# Editing a minibinder against a Dermabacteraceae acyltransferase

The target is 1-acyl-sn-glycerol-3-phosphate acyltransferase from Dermabacteraceae, possibly one domain of it: MNQYHDPALYRSRWRSRIRRLLQRGVFRSIVGSVVTQTISVHPSVHKVRGAFVLVANHSSHLDAPMLMQGLPIKQARYLSTGVAREYFFEVWYRRIFVRWMFNAFPIDRDGSKKNSGLSRRLLKAGVPILVFPEATRSTTGRMAEFKPGAAALATGVGTPVIPAALIGGHEAMPKGRNWPKPGRPPVGVVFGEPMRPFEGEVVTDFSARVQATVAELYESNYRTVMGEELSE

The starting design is an 88-residue minibinder: MFSHPFNFNSPIDIFQYLLVRIFLRFRRIRGSRRERKRAKIRIIDEAYRFVERQYRRLVDNGADEDTRWGFRFMLRWLRRIRRRVERL

Predicted complex (target, then binder):
Amino acid sequence: MNQYHDPALYRSRWRSRIRRLLQRGVFRSIVGSVVTQTISVHPSVHKVRGAFVLVANHSSHLDAPMLMQGLPIKQARYLSTGVAREYFFEVWYRRIFVRWMFNAFPIDRDGSKKNSGLSRRLLKAGVPILVFPEATRSTTGRMAEFKPGAAALATGVGTPVIPAALIGGHEAMPKGRNWPKPGRPPVGVVFGEPMRPFEGEVVTDFSARVQATVAELYESNYRTVMGEELSE
Amino acid sequence: MFSHPFNFNSPIDIFQYLLVRIFLRFRRIRGSRRERKRAKIRIIDEAYRFVERQYRRLVDNGADEDTRWGFRFMLRWLRRIRRRVERL
Repeated sequence: MNQYHDPALYRSRWRSRIRRLLQRGVFRSIVGSVVTQTISVHPSVHKVRGAFVLVANHSSHLDAPMLMQGLPIKQARYLSTGVAREYFFEVWYRRIFVRWMFNAFPIDRDGSKKNSGLSRRLLKAGVPILVFPEATRSTTGRMAEFKPGAAALATGVGTPVIPAALIGGHEAMPKGRNWPKPGRPPVGVVFGEPMRPFEGEVVTDFSARVQATVAELYESNYRTVMGEELSE
Repeated sequence: MFSHPFNFNSPIDIFQYLLVRIFLRFRRIRGSRRERKRAKIRIIDEAYRFVERQYRRLVDNGADEDTRWGFRFMLRWLRRIRRRVERL
């Protein structure tokens, strides 16, 4: 069995303390030097107990760090995200980095099924999961259609979904750049009210509602974050 | 000490390597407060020289401005950390 299939590795208080120091101390200082960040959290997020699926649009390399340091400490403590096994888990320093910073678990993107079902297993074990349902980072700054996998995961395990909008990441750090543009461009993270499927709601409809909520959070907070109106 | 893996692909890749390597090296430091401070400065200086060598090689190979900016950021970050350690 792959050692990274054991849920206990993702609930370590010691590793969570190291991750908190790195993200909220060191990485927050680095992020603040390169971007101007706004964080907004719906009050009901603080009331979420146990596992959840965090769903956000994806537009920059800063997205996961911003989400993990922006989420309240109790909810962020064991938040985990999947990363490409071949790139991150087969190179030792990349593996250590993502394990420390993101509580990361391996995902098979090369057709291998070595880590199939790991996100469900972790979620059932009480480990919250971050999912970017657009599959890839946006190349245009516009939100792509959400694949239903995150909604299906949450529904199948019986956890809530926390919707979040990442604003300004594309403008600050478009695909192809590895660093934000000079001038500390504005970025924002907005966490919305936790969601559950309605009684009888099919997964694809729930996924569409989650996407609509992320889009609304994005649109309604865009001016506050960017200082200008959202263009079409 | 700071050995080069066979394929660093970008400044971010090197930055990840540095963060992990510096942390692991700092964790192994033993001695008095003065001795620990000196060891930390040596590690930071070694990392700085490593980054300078990688930057020179990439500049010689025509690295683009985004890549050059990434390296300049890493050098500034290492200098800032060095100053913080010096004040301890």

The site is largely hydrophobic. The target's helices supply an aromatic patch (Phe88, Trp92, Tyr93, Phe97 and Trp100), a charge at Arg94, and aliphatic side chains such as Leu22, Ile30 and Val34. A target loop adds Arg177, Asn178 and Trp179. The binder meets this surface mainly with its first and third helices.

All structures and outcomes here are computed predictions, untested by experiment.

## 1. L24V and R80W

The predicted consequence of L24V with R80W is weaker binding. Binder Leu24 rests against target Trp100, while binder Arg80 only grazes target Ser33. Neither replacement holds a steady contact, and binder Phe8 also loses target Tyr93. Valine may be too short to reach the tryptophan, though either edit could be responsible. The starting design stays.

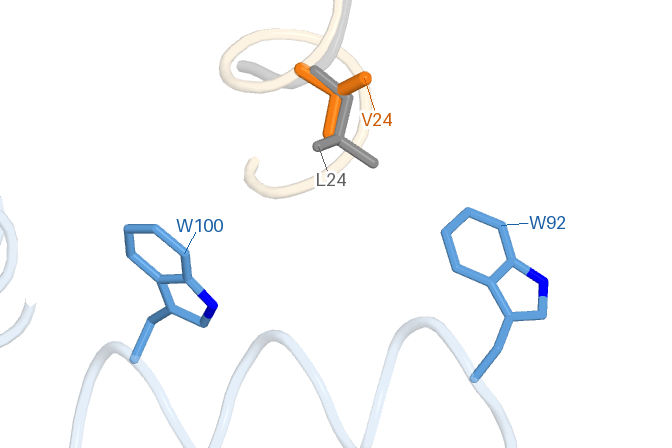
L24V near target Trp92 and Trp100, with the old side chain gray, the new one orange and the target's residues blue. These views use one predicted model apiece and draw its polar contacts as dashes; the text follows the consensus of the predictions, so the two can differ.

## 2. D13Y and Q16Y

D13Y with Q16Y comes out as strongly affinity-reducing in the prediction. Binder Asp13 has a hydrogen bond to target Tyr93 and a salt bridge with target Arg94, while binder Gln16 lies against target Phe97. The variant cannot be placed reliably on the target and is dropped. Lost charge and added bulk are both plausible causes.

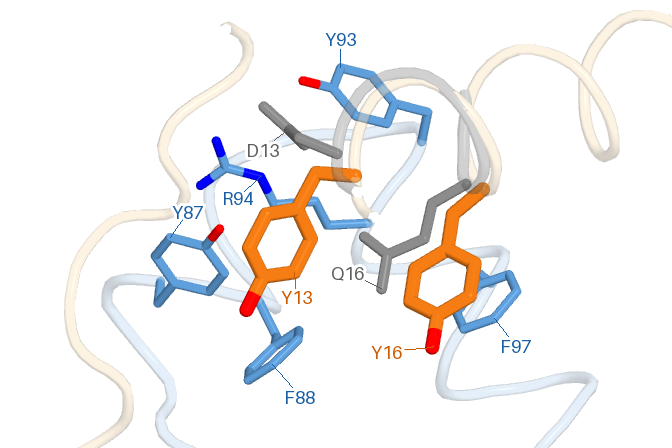
D13Y and Q16Y laid onto the earlier design's pose, with target Tyr93, Arg94 and Phe97.

## 3. D13E and F15K

The binder is altered by D13E and F15K, and its predicted grip loosens sharply. No dependable binding arrangement emerges, so the pair is discarded. Glutamate keeps the charge that pairs with target Arg94 but reaches farther. Lysine puts a charge where binder Phe15 covers target Ile30, probably a poor match for that nonpolar surface.

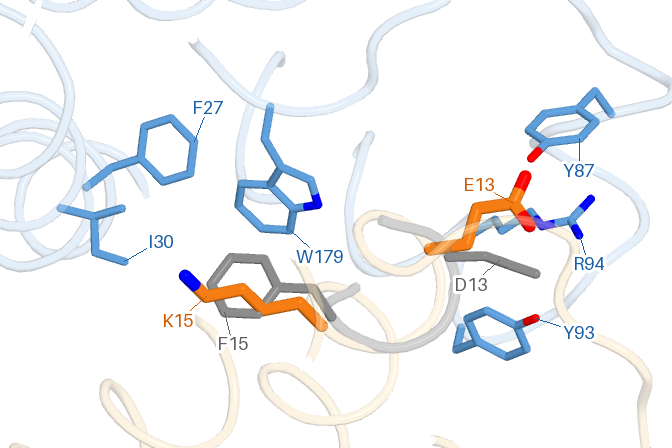
D13E and F15K overlaid on the earlier pose, with target Ile30, Tyr93 and Arg94.

## 4. V20P and R80P

The calculations indicate that V20P with R80P disfavors complex formation. Binder Pro20 keeps valine's contacts with target Ile96 and Phe97 and adds Tyr93, while binder Pro80 has no lasting partner. Among other shifts, binder Asp13 moves its hydrogen bond from target Tyr93 to Tyr87. Both prolines sit in helices, where the missing backbone NH may cost more than new packing repays. Neither is kept.

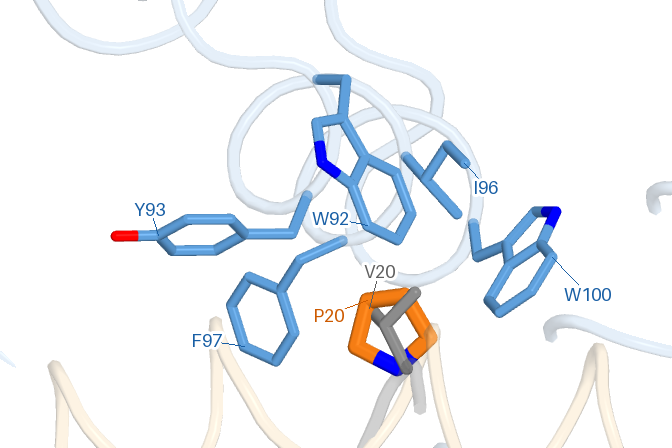
V20P among target Tyr93, Ile96 and Phe97.

## 5. P11Y and D13S

The modeled complex suggests that P11Y with D13S greatly loosens binding compared with the best design so far. Binder Pro11 sits against target Trp179, and tyrosine would need more room there. Serine cannot reproduce the salt bridge from binder Asp13 to target Arg94. The variant's position is uncertain, so these remain possible explanations, and both edits are dropped.

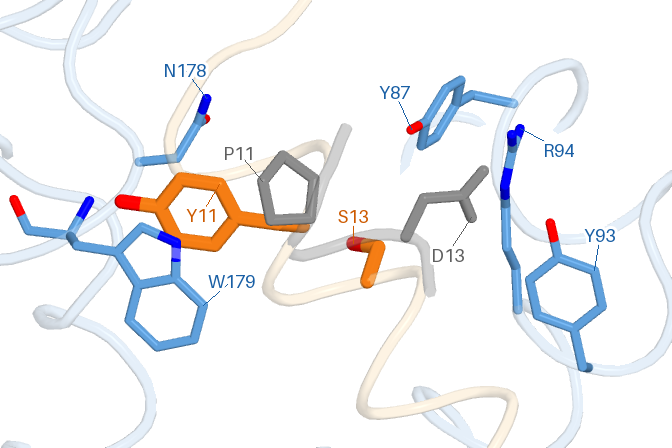
P11Y and D13S laid onto the earlier pose, with target Tyr93, Arg94 and Trp179.

## 6. F15I and Y17F

The computed consequence of F15I with Y17F is much weaker binding. Binder Phe15 contacts target Ile30, and binder Tyr17 lies against target Trp92 and Tyr93. Both replacements are hydrophobic, yet the variant finds no convincing placement, leaving no new contacts to explain the loss. It is set aside.

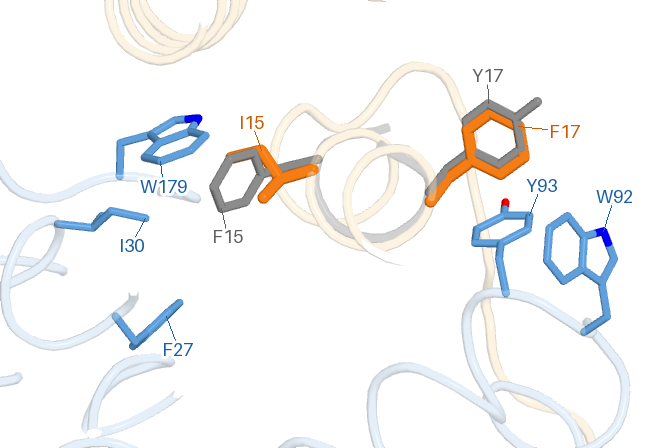
F15I and Y17F overlaid on the earlier pose, with target Ile30, Trp92 and Tyr93.

## 7. Q16F and V20L

Q16F with V20L is predicted to be strongly affinity-reducing. Binder Gln16 and Val20 both touch target Phe97, and the valine also meets target Ile96. Enlarging two side chains a helical turn apart may crowd that surface, though the complex is too uncertain to confirm it. Neither edit is carried forward.

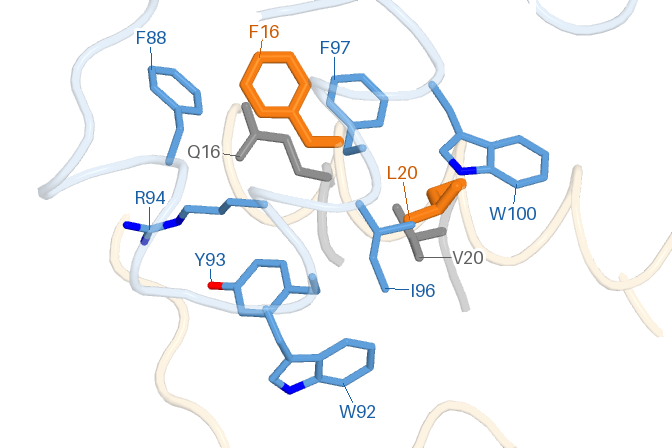
Q16F and V20L with target Phe88, Ile96 and Phe97.

## 8. F8W and Y17F

The binder takes F8W and Y17F, and its modeled grip loosens. Binder Phe17 keeps tyrosine's packing against target Trp92 and Tyr93. In the binder's loop, Trp8 only brushes target Tyr93, where the original phenylalanine sits more firmly. Either that poorer fit or the missing hydroxyl could matter. The starting design remains the best design so far.

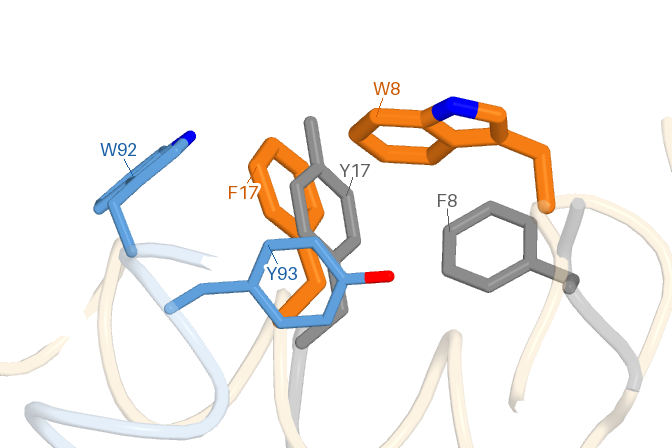
F8W and Y17F beside target Trp92 and Tyr93.

## 9. D13Q and Y17I

The calculations indicate that D13Q with Y17I strongly disfavors complex formation. Glutamine removes the charge facing target Arg94, and isoleucine removes the ring facing target Trp92 and Tyr93. Either loss could explain why the binder no longer settles into a reliable position. The pair is discarded.

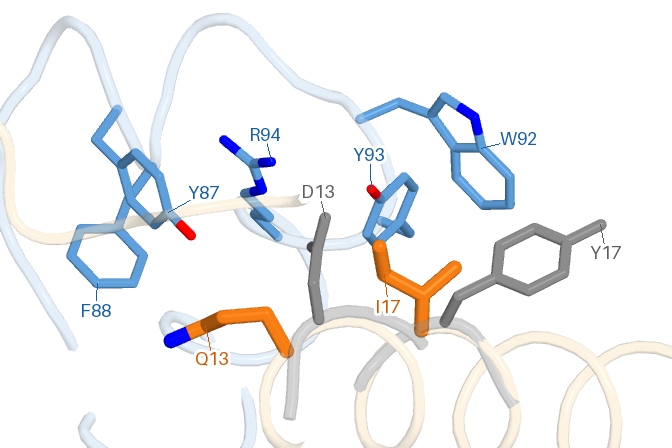
D13Q and Y17I laid onto the earlier pose, with target Trp92, Tyr93 and Arg94.

## 10. Q16M

The modeled complex suggests that Q16M tightens binding. Where binder Gln16 packs against target Phe97 alone, methionine also reaches target Phe88 and Arg94. A flexible, unbranched, nonpolar chain probably suits the space between aromatic rings and arginine's hydrocarbon stem better than an amide does. With Q16M, this becomes the best design so far.

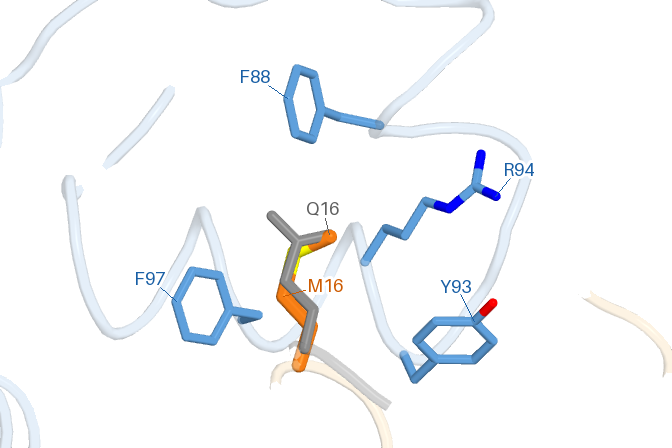
Q16M among target Phe88, Tyr93, Arg94 and Phe97.

## 11. F23M and L24K

The predicted consequence of F23M with L24K is stronger binding. In the best design so far, binder Phe23 contacts target Ile18 and Trp100. Methionine keeps the tryptophan and trades the isoleucine for target Leu22. Binder Lys24 only skims target Trp92, Ile96 and Trp100, giving up leucine's firmer contact with the last, while binder Phe15 gains target Phe97.

The helix may be seating more comfortably, but neither edit can be credited alone. Both are carried forward.

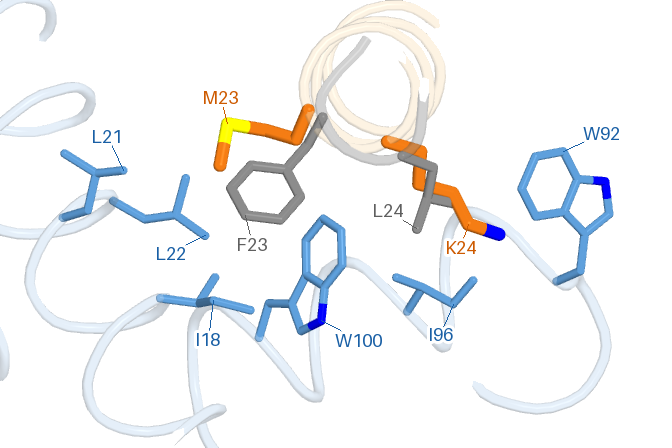
F23M and L24K with target Ile18, Leu22, Trp92 and Trp100.

## 12. M16K and F73E

M16K with F73E registers as strongly affinity-reducing in the model. Binder Lys16 keeps target Phe97 but loses methionine's contacts with target Phe88 and Arg94. On the binder's third helix, Glu73 keeps target Trp179 but loses phenylalanine's contacts with target Ile30 and Val34. Charged groups are costly to strip of water, which likely makes them poor fits here. The pair is dropped.

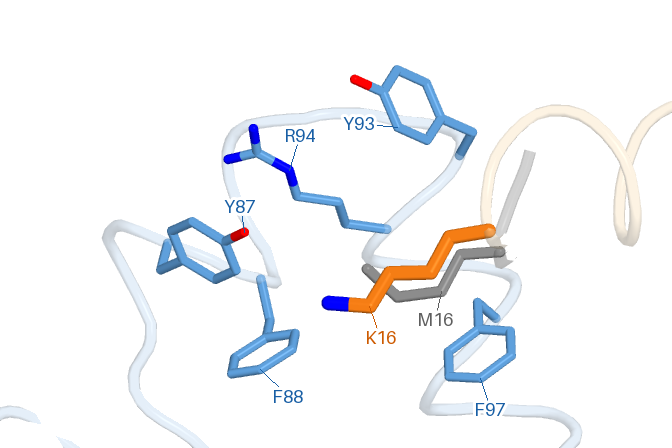
M16K with target Phe88, Arg94 and Phe97.

## 13. Y17S

The binder is altered by Y17S, and its expected grip becomes far looser. Binder Tyr17 lies against target Trp92 and Tyr93, whereas the serine variant has no trustworthy placement at all. Serine keeps a hydroxyl but loses the ring, so this single edit suggests that aromatic packing helps anchor the first helix. Tyrosine stays.

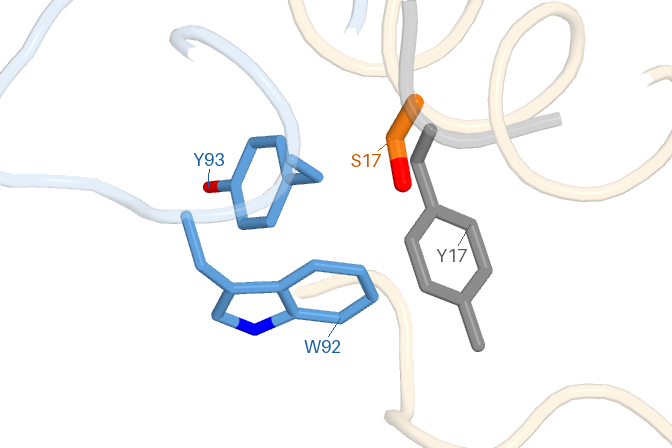
Y17S beside target Trp92 and Tyr93.

## 14. I12R and M16S

The calculations indicate that I12R with M16S strongly disfavors complex formation. Binder Ile12 only grazes target Asn178, while arginine hydrogen-bonds to it and reaches target His61. However, binder Ser16 keeps only target Phe97 from methionine's partners, and binder Met23 loses target Leu22. The lost packing plausibly outweighs the gains, and neither edit is kept.

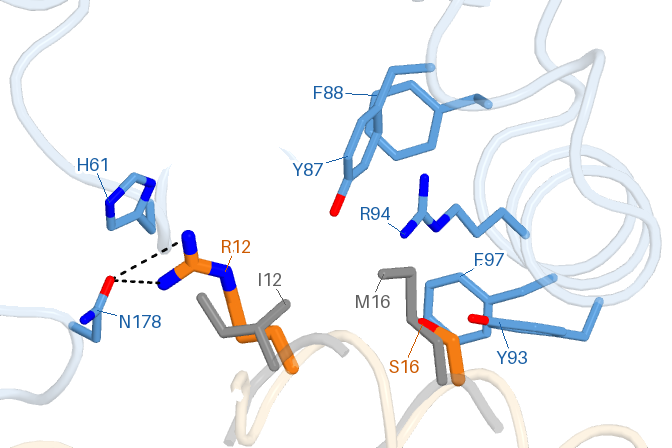
I12R and M16S with target His61, Phe88, Phe97 and Asn178.

## 15. W69Q and W77Y

The modeled complex suggests that W69Q with W77Y tightens binding relative to the best design so far. Binder Trp69 has only a glancing contact with target Val34, whereas glutamine hydrogen-bonds to target Arg177 and rests against target Pro182. Binder Tyr77 preserves tryptophan's packing against target Ile30 and adds a hydrogen bond to target Ser29.

The first helix gains contacts too, including binder Ile12 with target His61 and binder Met16 with target Tyr93. Smaller side chains with polar tips seem to suit this mixed surface, though their separate contributions are unknown. Both edits are carried forward.

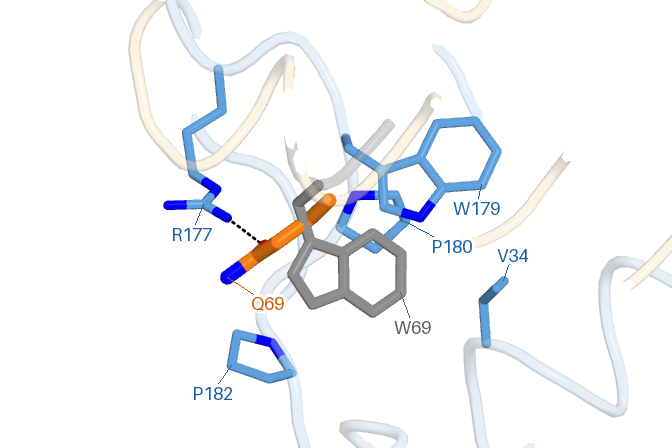
W69Q with target Val34, Arg177 and Pro182.

## 16. D13E

The computed consequence of D13E is weaker binding. Binder Glu13 keeps the salt bridge with target Arg94 and the hydrogen bond to target Tyr93, and adds one to target Tyr87. It loses aspartate's packing against target Tyr93, however, and binder Leu19 shifts from target Leu22 to Met101. Length appears to matter as well as charge, and aspartate stays.

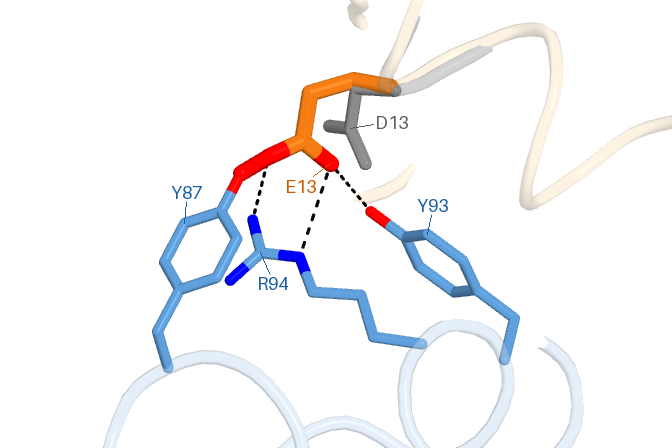
D13E beside target Tyr87, Tyr93 and Arg94.

## 17. I29L

I29L is predicted to be roughly affinity-neutral. This position lies in a binder loop, and neither isoleucine nor leucine makes lasting contact with the target, which probably explains the indifference. The edit is not kept.

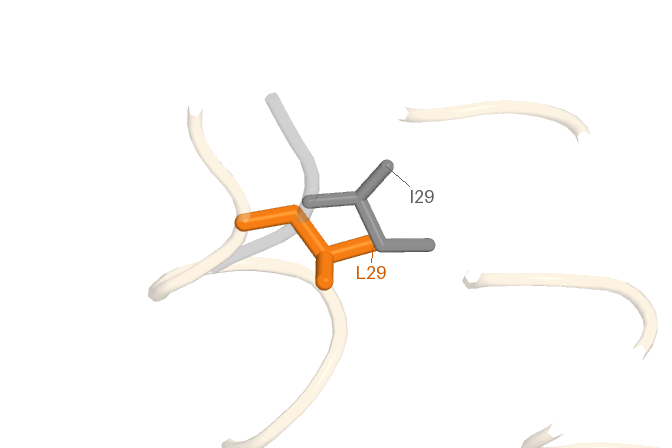
I29L, with no target residue close enough to be drawn.

## 18. F15L

The binder takes F15L, and its predicted grip stays about as it was. Binder Leu15 keeps target Ile30 but loses phenylalanine's contact with target Phe97, while binder Leu19 trades target Leu22 for Met101. A ring seems dispensable here, but leucine brings no clear gain, so phenylalanine stays.

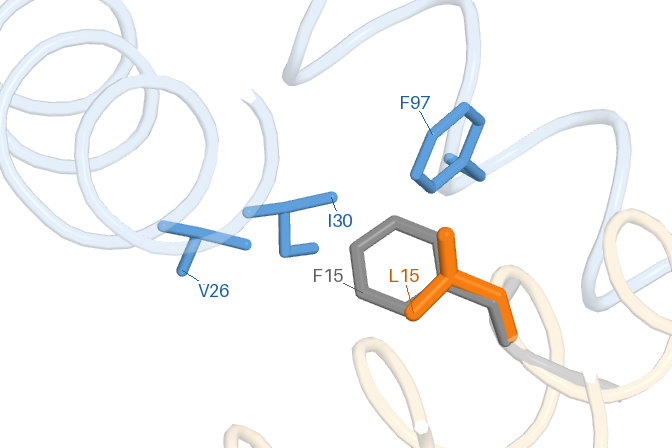
F15L with target Val26, Ile30 and Phe97.

## The final design and what the target wants

The overall best design comes from trial 15 and carries Q16M, F23M, L24K, W69Q and W77Y. It is predicted to bind far better than the start, with a confidently modeled interface.

Its sequence is: MFSHPFNFNSPIDIFMYLLVRIMKRFRRIRGSRRERKRAKIRIIDEAYRFVERQYRRLVDNGADEDTRQGFRFMLRYLRRIRRRVERL

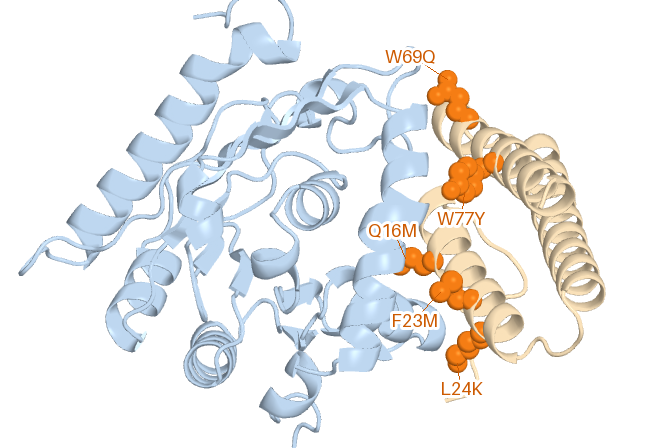
The whole final complex, with the target pale blue, the binder pale orange and side chains that differ from the start as orange spheres.

The predictions favor a first helix fitted closely to the target's aromatic patch. Single edits give the clearest evidence for three binder positions. Position 13 prefers a short acid facing target Tyr93 and Arg94. Position 16 prefers a flexible hydrophobic chain between target Phe88 and Phe97, and position 17 an aromatic ring against target Trp92 and Tyr93. Around these, binder position 15 accepts phenylalanine or leucine, while binder Val20 and Met23 extend the nonpolar face to target Trp100.

On the third helix, where the evidence comes from paired edits, the favored design keeps binder Phe73 over target Ile30, Val34 and Trp179. Binder Gln69 and Tyr77 flank it with hydrogen bonds to target Arg177 and Ser29, respectively.

The predictions argue against lengthening binder Asp13 or shrinking binder Tyr17 to serine. Paired edits also caution against removing the charge at binder position 13, placing charges at 15, 16 or 73, using a bulky ring or a tiny side chain at 16, and introducing prolines within the helices.